# Editing a nanobody against the phosphocarrier protein HPr

The nanobody covers a patch of HPr, from unclassified Alphaproteobacteria, where helices meet a strand and a short loop. Hydrophobic side chains lie exposed there among polar and charged neighbours.

Target sequence: MTDVYAHVEIKNIKGLHARAAAAFVKIADGFIGTDISVSKNGQEVSGKSILGLMTLAASKGTVITIKTEGAEAKKALDDLVGLVNEKFNED

Starting nanobody: QVQLQESGGGSVQPGGSLTLSCAASGYTESIPDMGWFRQAPGKENEGVAAINLKNGRITYADSVKGRFTISRDNAKDTVYLRMNSLKPEDTAIYYCASVAYDRRTRVNLLYWGQGTQVTVSS

A model of the two together, with the target as the first chain:
């Protein structure tokens, strides 16, 4: 079982808005055999769904949980945590 | 060309109900991810509900959970938003949204409808 997770704080000003969600999904879609989910306060969405991620309404300062499972689960997690920590490459 | 058309908006008193519908057309290759967003006067656009049409996974914003229900008609490319126990705070323009893979450009594209007004006032 390769179920791993991390807690990560949203640091970009706009949070998980459309462009940030699209950037997240772009990385997540590259991990075909990996199930990816994102949760906030018990609400869980697919990490491969742009509309789902936007609906979380995760603003700057919010801690989200990224969970990955399956093939390349650890690499997927590391890449996604990195994206969040780099503020989705936004100022 | 993907097109989204909303209907079902209107004015209701607090505690009332409305059902919005969104008919989608023009998809060629991909199964759309569809949802509802809203924009109240002076506020940013916010997600209300989303459904992944491939696997059926549904997401709701915390502010509408338990009051709103998103659903789909499997025989049509149509999604619905049943809104119960409406509050003045639900007053907004409601937009249907879809994400569909565009095989030609090899990217997921985000499409928006024109919006339908929902007004909740006494």
């Amino acid at each position: 079982m390769t179920d791993v997770y991390a807690h990560v704080e949203i640091k970009n000003i706009k949070g998980l808005h459309a462009r940030a969600a699209a950037a997240f999904v772009k990385i997540a879609d590259g991990f075909i055999g990996t199930d990816i989910s994102v949760s906030k306060n018990g609400q869980e969405v697919s990490g491969k769904s742009i509309l789902g991620l936007m609906t979380l309404a995760a603003s700057k300062g919010t801690v989200i949980t990224i969970k990955t499972e399956g093939a390349e689960a650890k690499k997927a997690l590391d890449d996604l945590v990195g994206l969040v920590n780099e503020k989705f490459n936004e100022d | 060309q993907v097109q989204l058309q909303e209907s079902g908006g209107g004015s209701v008193q607090p505690g009332g109900s409305l059902t919005l519908s969104c008919a989608a057309s023009g998809y060629t290759e991909s199964i759309p991810d569809m949802g509802w967003f809203r924009q109240a006067p002076g506020k940013e656009n916010e997600g209300v509900a989303a459904i992944n049409l491939k696997n059926g996974r549904i997401t709701y914003a915390d502010s509408v959970k338990g009051r709103f229900t998103i659903s789909r008609d499997n025989a049509k490319d149509t999604v619905y938003l049943r809104m119960n126990s409406l509050k003045p705070e639900d007053t907004a323009i409601y937009y249907c949204a879809s994400v569909a893979y565009d095989r030609r450009t090899r990217v997921n594209l985000l499409y928006w409808g024109q919006g339908t007004q929902v007004t909740v006032s006494s």

Numbering runs sequentially along each chain, not by an antibody scheme. At the start, binder D33, F37, A50, A97 and V99 surround target L51, while binder T59 and Y60 reach the strand carrying target V45 and Q43.

All structures and binding outcomes here are computed, and none is measured. Each trial edits the parent, the best nanobody so far.

## Trial 1: D33Y

Binder D33, in CDR1, hydrogen-bonds to target S49 and rests against L51. What does tyrosine do here?

Result: Predicted affinity decreases, and the parent stays. No reliable binding pose emerges. The ring is probably too bulky to reproduce the carboxylate's hydrogen bond.

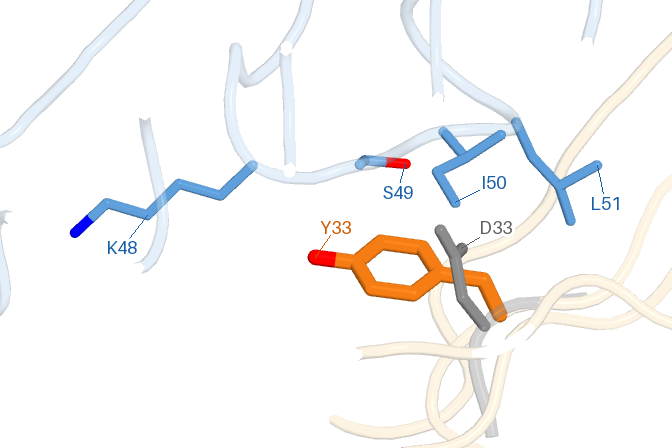
D33Y is shown with the old side chain gray, the new one orange, and target K48, S49, I50 and L51 blue. Each close-up shows one of several predicted models, with close polar atoms joined by dashes; only those that persist from model to model count as bonds in the text.

## Trial 2: A50D/R57L/A97Y

Binder A50 and A97 contact target L51, while binder R57 grazes target V45 and S46. How does replacing all three turn out?

Result: The edits are predicted to destabilize the complex and are dropped. The pose is uncertain. Charge or bulk beside the target leucine could be responsible, but no edit is isolated.

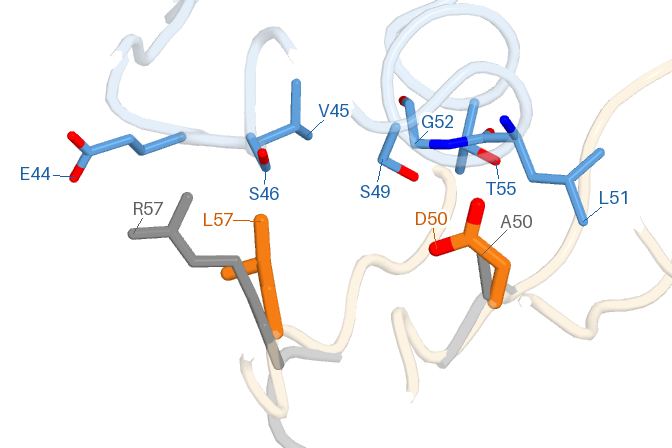
A50D and R57L are overlaid on the parent's pose near target V45, S46 and L51.

## Trial 3: R57G/N108I/L110A

These binder residues make only faint contact: R57 with target V45 and S46, N108 with target D29, and L110 with target L51. What follows from changing them?

Result: Predicted affinity decreases, so the parent remains. With no dependable pose, the contacts cannot explain the loss.

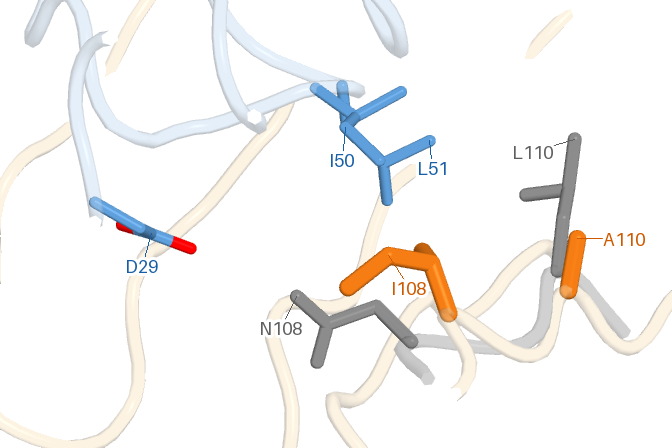
N108I and L110A are overlaid on the parent's pose near target D29, I50 and L51.

## Trial 4: N52M/N108Y

Binder N52, in CDR2, has no steady partner, and N108, in CDR3, brushes target D29. What happens with larger side chains?

Result: Predicted affinity increases greatly, and this becomes the parent. Binder M52 lies against target S49. Binder Y108 packs against target V25, K26 and I50 and hydrogen-bonds to D29. Tyrosine plausibly suits this mixed surface, offering a ring for packing and a hydroxyl for the acid, though either edit may contribute.

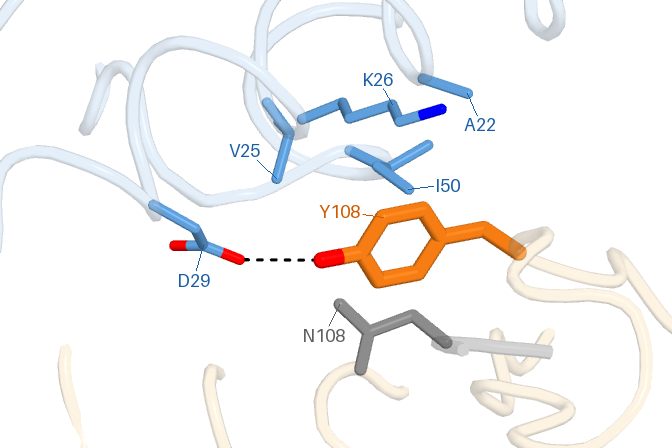
N108Y appears beside target V25, K26, D29 and I50.

## Trial 5: L110F

Binder L110, in CDR3, lightly touches target A18, L51 and M54. How does phenylalanine compare?

Result: Predicted affinity is essentially unchanged, and leucine stays. The ring packs against target A18, I50, L51 and M54, so closer contact does not by itself improve the prediction.

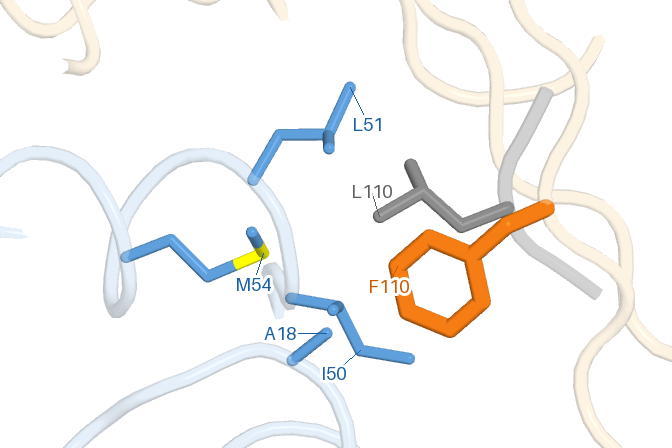
L110F appears with target A18, I50, L51 and M54.

## Trial 6: G35E/T59R

Binder G35 just reaches target L51, and binder T59 sits on target V45 and T55. What do charged replacements do?

Result: They are predicted to destabilize the complex severely and are discarded. No clear pose forms. Either long, charged side chain might crowd a close, largely nonpolar contact.

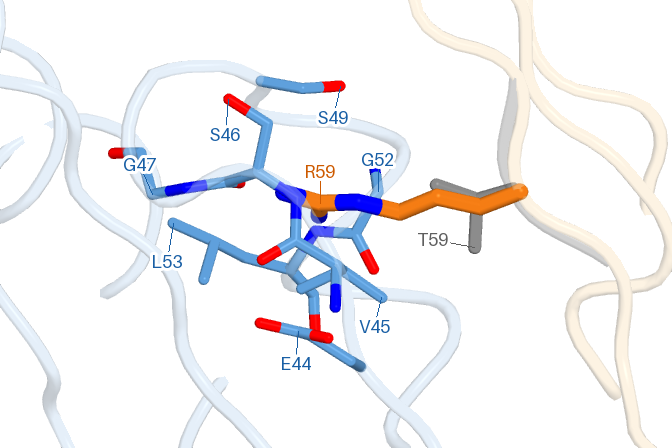
T59R is overlaid on the parent's pose near target E44, V45 and G52.

## Trial 7: D33E

Binder D33 still hydrogen-bonds to target S49 and touches L51. What difference does one more methylene make?

Result: Predicted affinity increases sharply, and E33 is carried forward. It keeps the hydrogen bond, packs against target S49, I50 and L51, and bonds to the backbone of I50 and L51. Binder T59 also gains contact with target G52. The extra length probably brings the carboxylate to backbone NH groups at the start of a helix, a favorable place for negative charge.

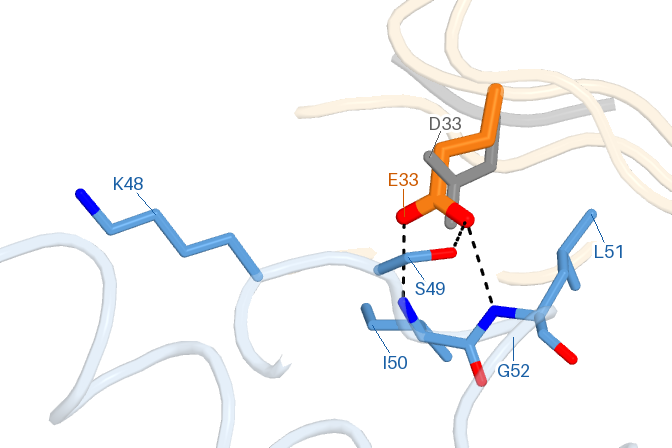
D33E appears beside target S49, I50, L51 and G52.

## Trial 8: T59L

Binder T59, in CDR2, rests on target V45, G52 and T55. How does leucine fare?

Result: Predicted affinity decreases, so threonine stays. Leucine touches the same residues, leaving the loss unexplained, though a smaller side chain may simply fit better.

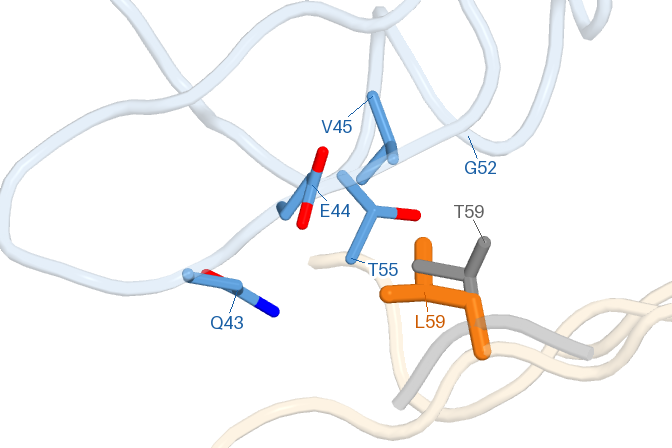
T59L appears with target V45, G52 and T55.

## Trial 9: G35D/R57K/L110I

In this parent, binder G35 grazes target L51, binder R57 forms a salt bridge with target D35, and binder L110 contacts target M54. What is the combined effect?

Result: Predicted affinity decreases steeply, and the parent stands. The pose is unresolved. Because R57K and L110I are conservative, the new acid beside target L51 is a plausible but unproven cause.

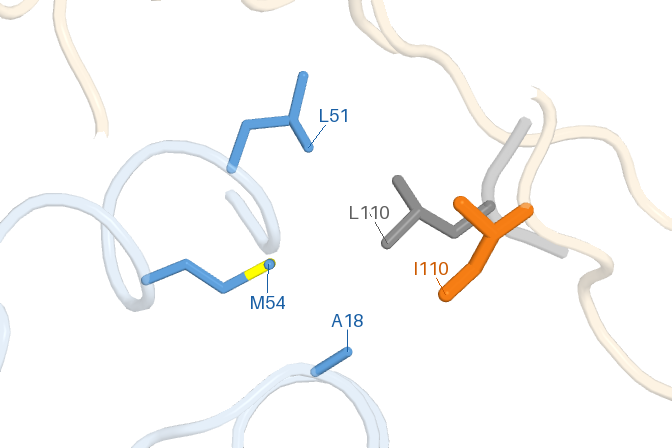
L110I is overlaid on the parent's pose near target A18, L51 and M54.

## Trial 10: G56N

Binder G56, in CDR2, makes no lasting target contact. What does adding a side chain do?

Result: Predicted affinity stays about level, and glycine is retained. Asparagine finds no steady partner either, suggesting that this position lies outside the interface.

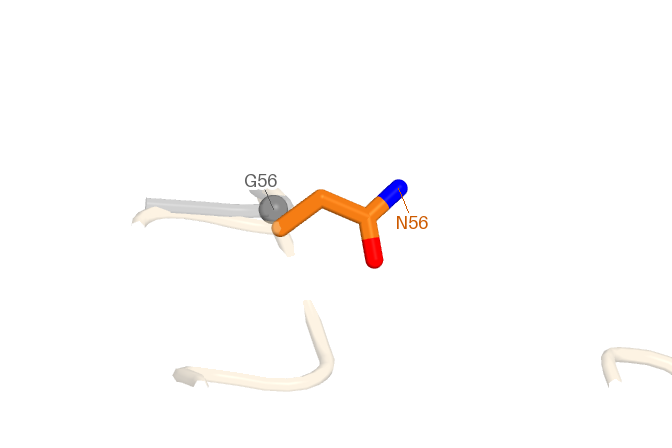
G56N is shown with no target residue near enough to draw.

## Trial 11: E33Q/G35L/R57Y

Binder E33 bonds to target S49 and the I50 and L51 backbone. Binder G35 skims target L51, and binder R57 pairs with target D35. How do uncharged replacements perform?

Result: The set is predicted to destabilize the complex greatly and is dropped. No pose is trustworthy. Lost charge interactions or crowding at binder position 35 could each contribute.

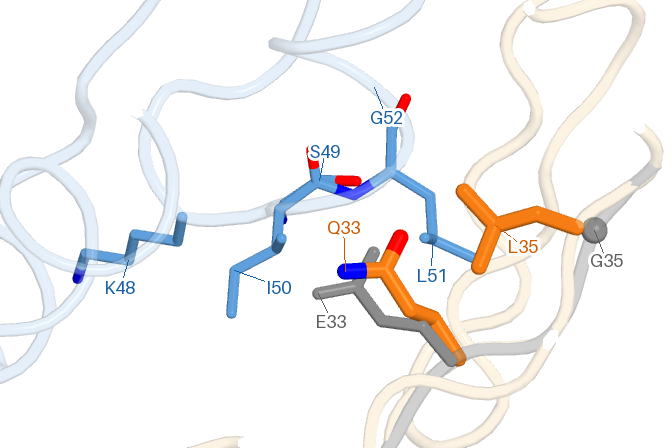
E33Q and G35L are overlaid on the parent's pose near target S49, I50 and L51.

## Trial 12: T59W

Binder T59 contacts target V45, G52 and T55. What happens with tryptophan?

Result: Predicted affinity decreases markedly, and the parent is kept. W59 touches target V45 and T55 but not G52. Binder E33 stops packing against target I50, and binder Y60 and D62 lose their contacts with target Q43. The large ring seems to wedge the surfaces apart.

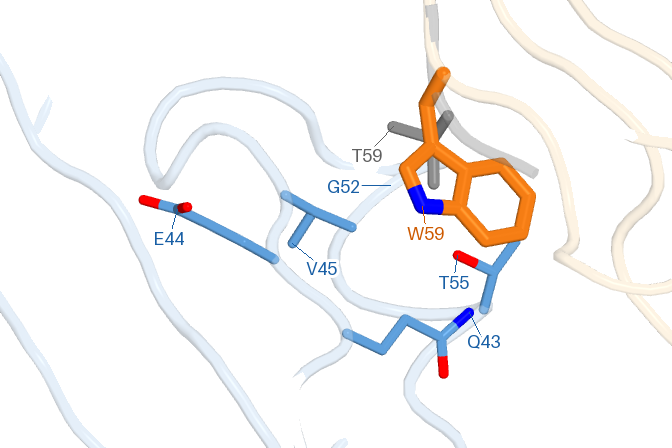
T59W appears with target Q43, V45, G52 and T55.

## Trial 13: E33V/L110F

Binder E33 hydrogen-bonds along target S49 to L51, and binder L110 meets target M54. What does this hydrophobic pair do?

Result: A large decrease in predicted affinity rules it out, and no pose is settled. L110F alone is about neutral in trial 5, which points to valine, whose side chain cannot hydrogen-bond.

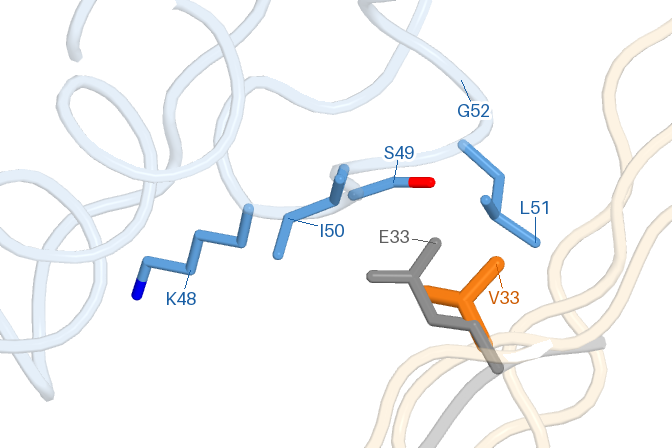
E33V is overlaid on the parent's pose near target S49, I50 and L51.

## Trial 14: P32S/Y101W/V107E

Binder P32, in CDR1, and Y101 and V107, in CDR3, all lack steady target contacts. What comes of editing them?

Result: The edits are predicted to stabilize the complex, and all pass into the parent. Binder E107 forms a salt bridge with target K26, which also hydrogen-bonds to the backbone of binder R106. Binder S32 and W101 find no steady partners, so charge pairing is the likeliest explanation, although effects on loop shape remain possible.

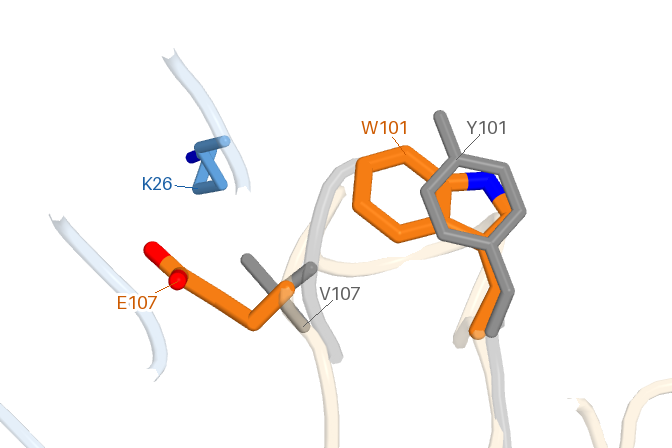
V107E and Y101W appear with target K26.

## Trial 15: E33N/A50F/V99D

Binder E33 bonds along target S49 to L51, binder A50 touches target L51, and binder V99 contacts target I50 and L51. How does this combination fare?

Result: Predicted affinity decreases substantially, and the parent stays. The pose shifts. Binder D99 now bonds to target S49 and the L51 backbone, binder N33 only touches L51, and binder F50 meets L51 and M54. Binder M52 loses its contacts, while binder R57 moves from target S46 to Q43. The new interactions apparently fail to replace the original arrangement.

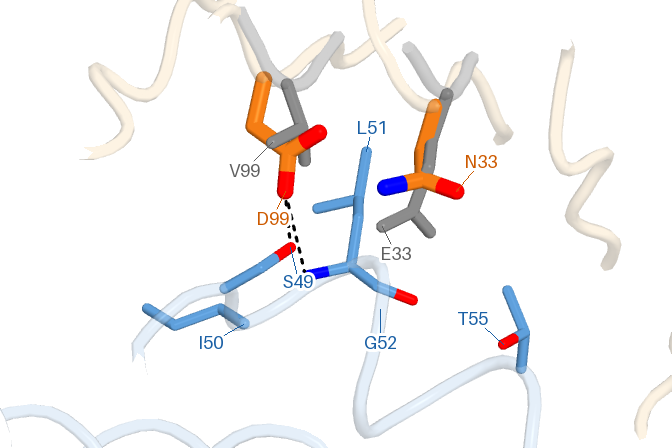
E33N and V99D appear near target S49, I50 and L51, with the parent overlaid on the new pose.

## Trial 16: E33R

Binder E33 accepts hydrogen bonds from target S49 and the adjoining backbone. What does reversing its charge do?

Result: Arginine is predicted to destabilize the complex strongly and is not kept. No convincing pose emerges. A long, positive hydrogen-bond donor is probably a poor match for backbone NH groups.

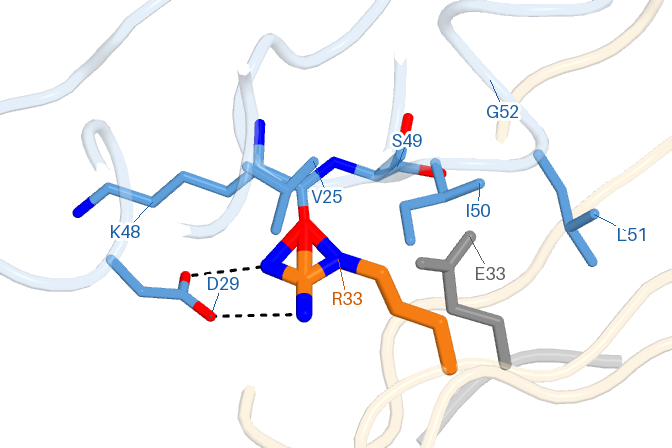
E33R appears with target K48, S49, I50 and L51.

## Trial 17: E33Y/E107W/Y108K

Binder E33 bonds along target S49 to L51, binder E107 pairs with target K26, and binder Y108 contacts target V25, K26, D29 and I50. What happens when all change?

Result: Predicted affinity decreases heavily, leaving the parent in place. The pose is undetermined. Each edit could remove a polar interaction, and lysine may repel target K26, but their effects cannot be separated.

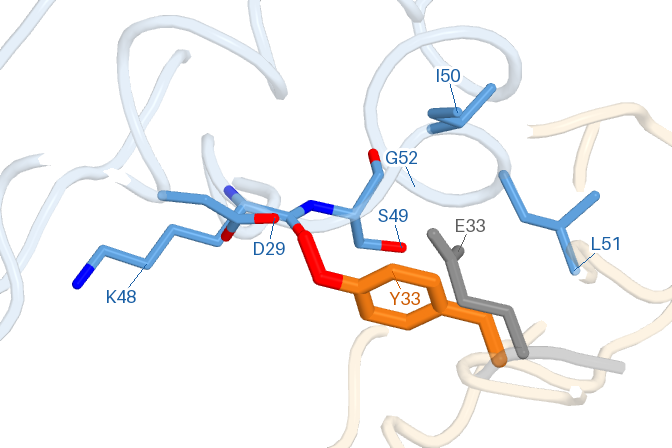
E33Y is overlaid on the parent's pose near target S49, I50 and L51.

## The final design and what this target wants

The best design comes from trial 14 and carries P32S/D33E/N52M/Y101W/V107E/N108Y. Its predicted affinity is far above the starting nanobody's, and its interface is modelled with confidence.

Final nanobody: QVQLQESGGGSVQPGGSLTLSCAASGYTESISEMGWFRQAPGKENEGVAAIMLKNGRITYADSVKGRFTISRDNAKDTVYLRMNSLKPEDTAIYYCASVAWDRRTREYLLYWGQGTQVTVSS

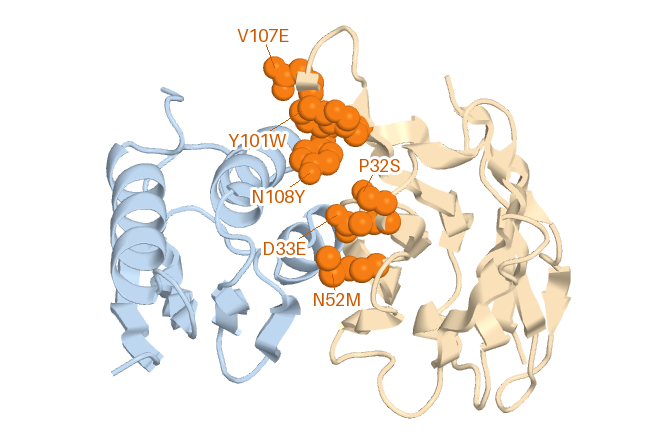
The whole complex shows the target pale blue, the binder pale orange, and side chains that differ from the start as orange spheres.

The predictions favor glutamate at binder position 33, long enough to reach both target S49 and the I50 and L51 backbone. D33E is the only gain traced to a single edit. Beside it, binder F37, A50, A97 and V99 form a hydrophobic pocket for target L51, and leucine or phenylalanine at binder position 110 lies by target M54.

Farther out, the favored design has compact T59 against target V45, G52 and T55, and M52 against target K48 and S49. Aromatic Y108 covers target V25 and bonds to D29, while acidic E107 pairs with target K26. Support for binder M52, E107 and Y108 comes only from combined edits.

The predictions disfavor tyrosine or arginine at binder position 33 and larger side chains at 59. Every combination that replaces binder G35, or puts charge or bulk at 50, 97 or 99, also lowers predicted affinity, so the pocket around target L51 is probably best left snug and nonpolar.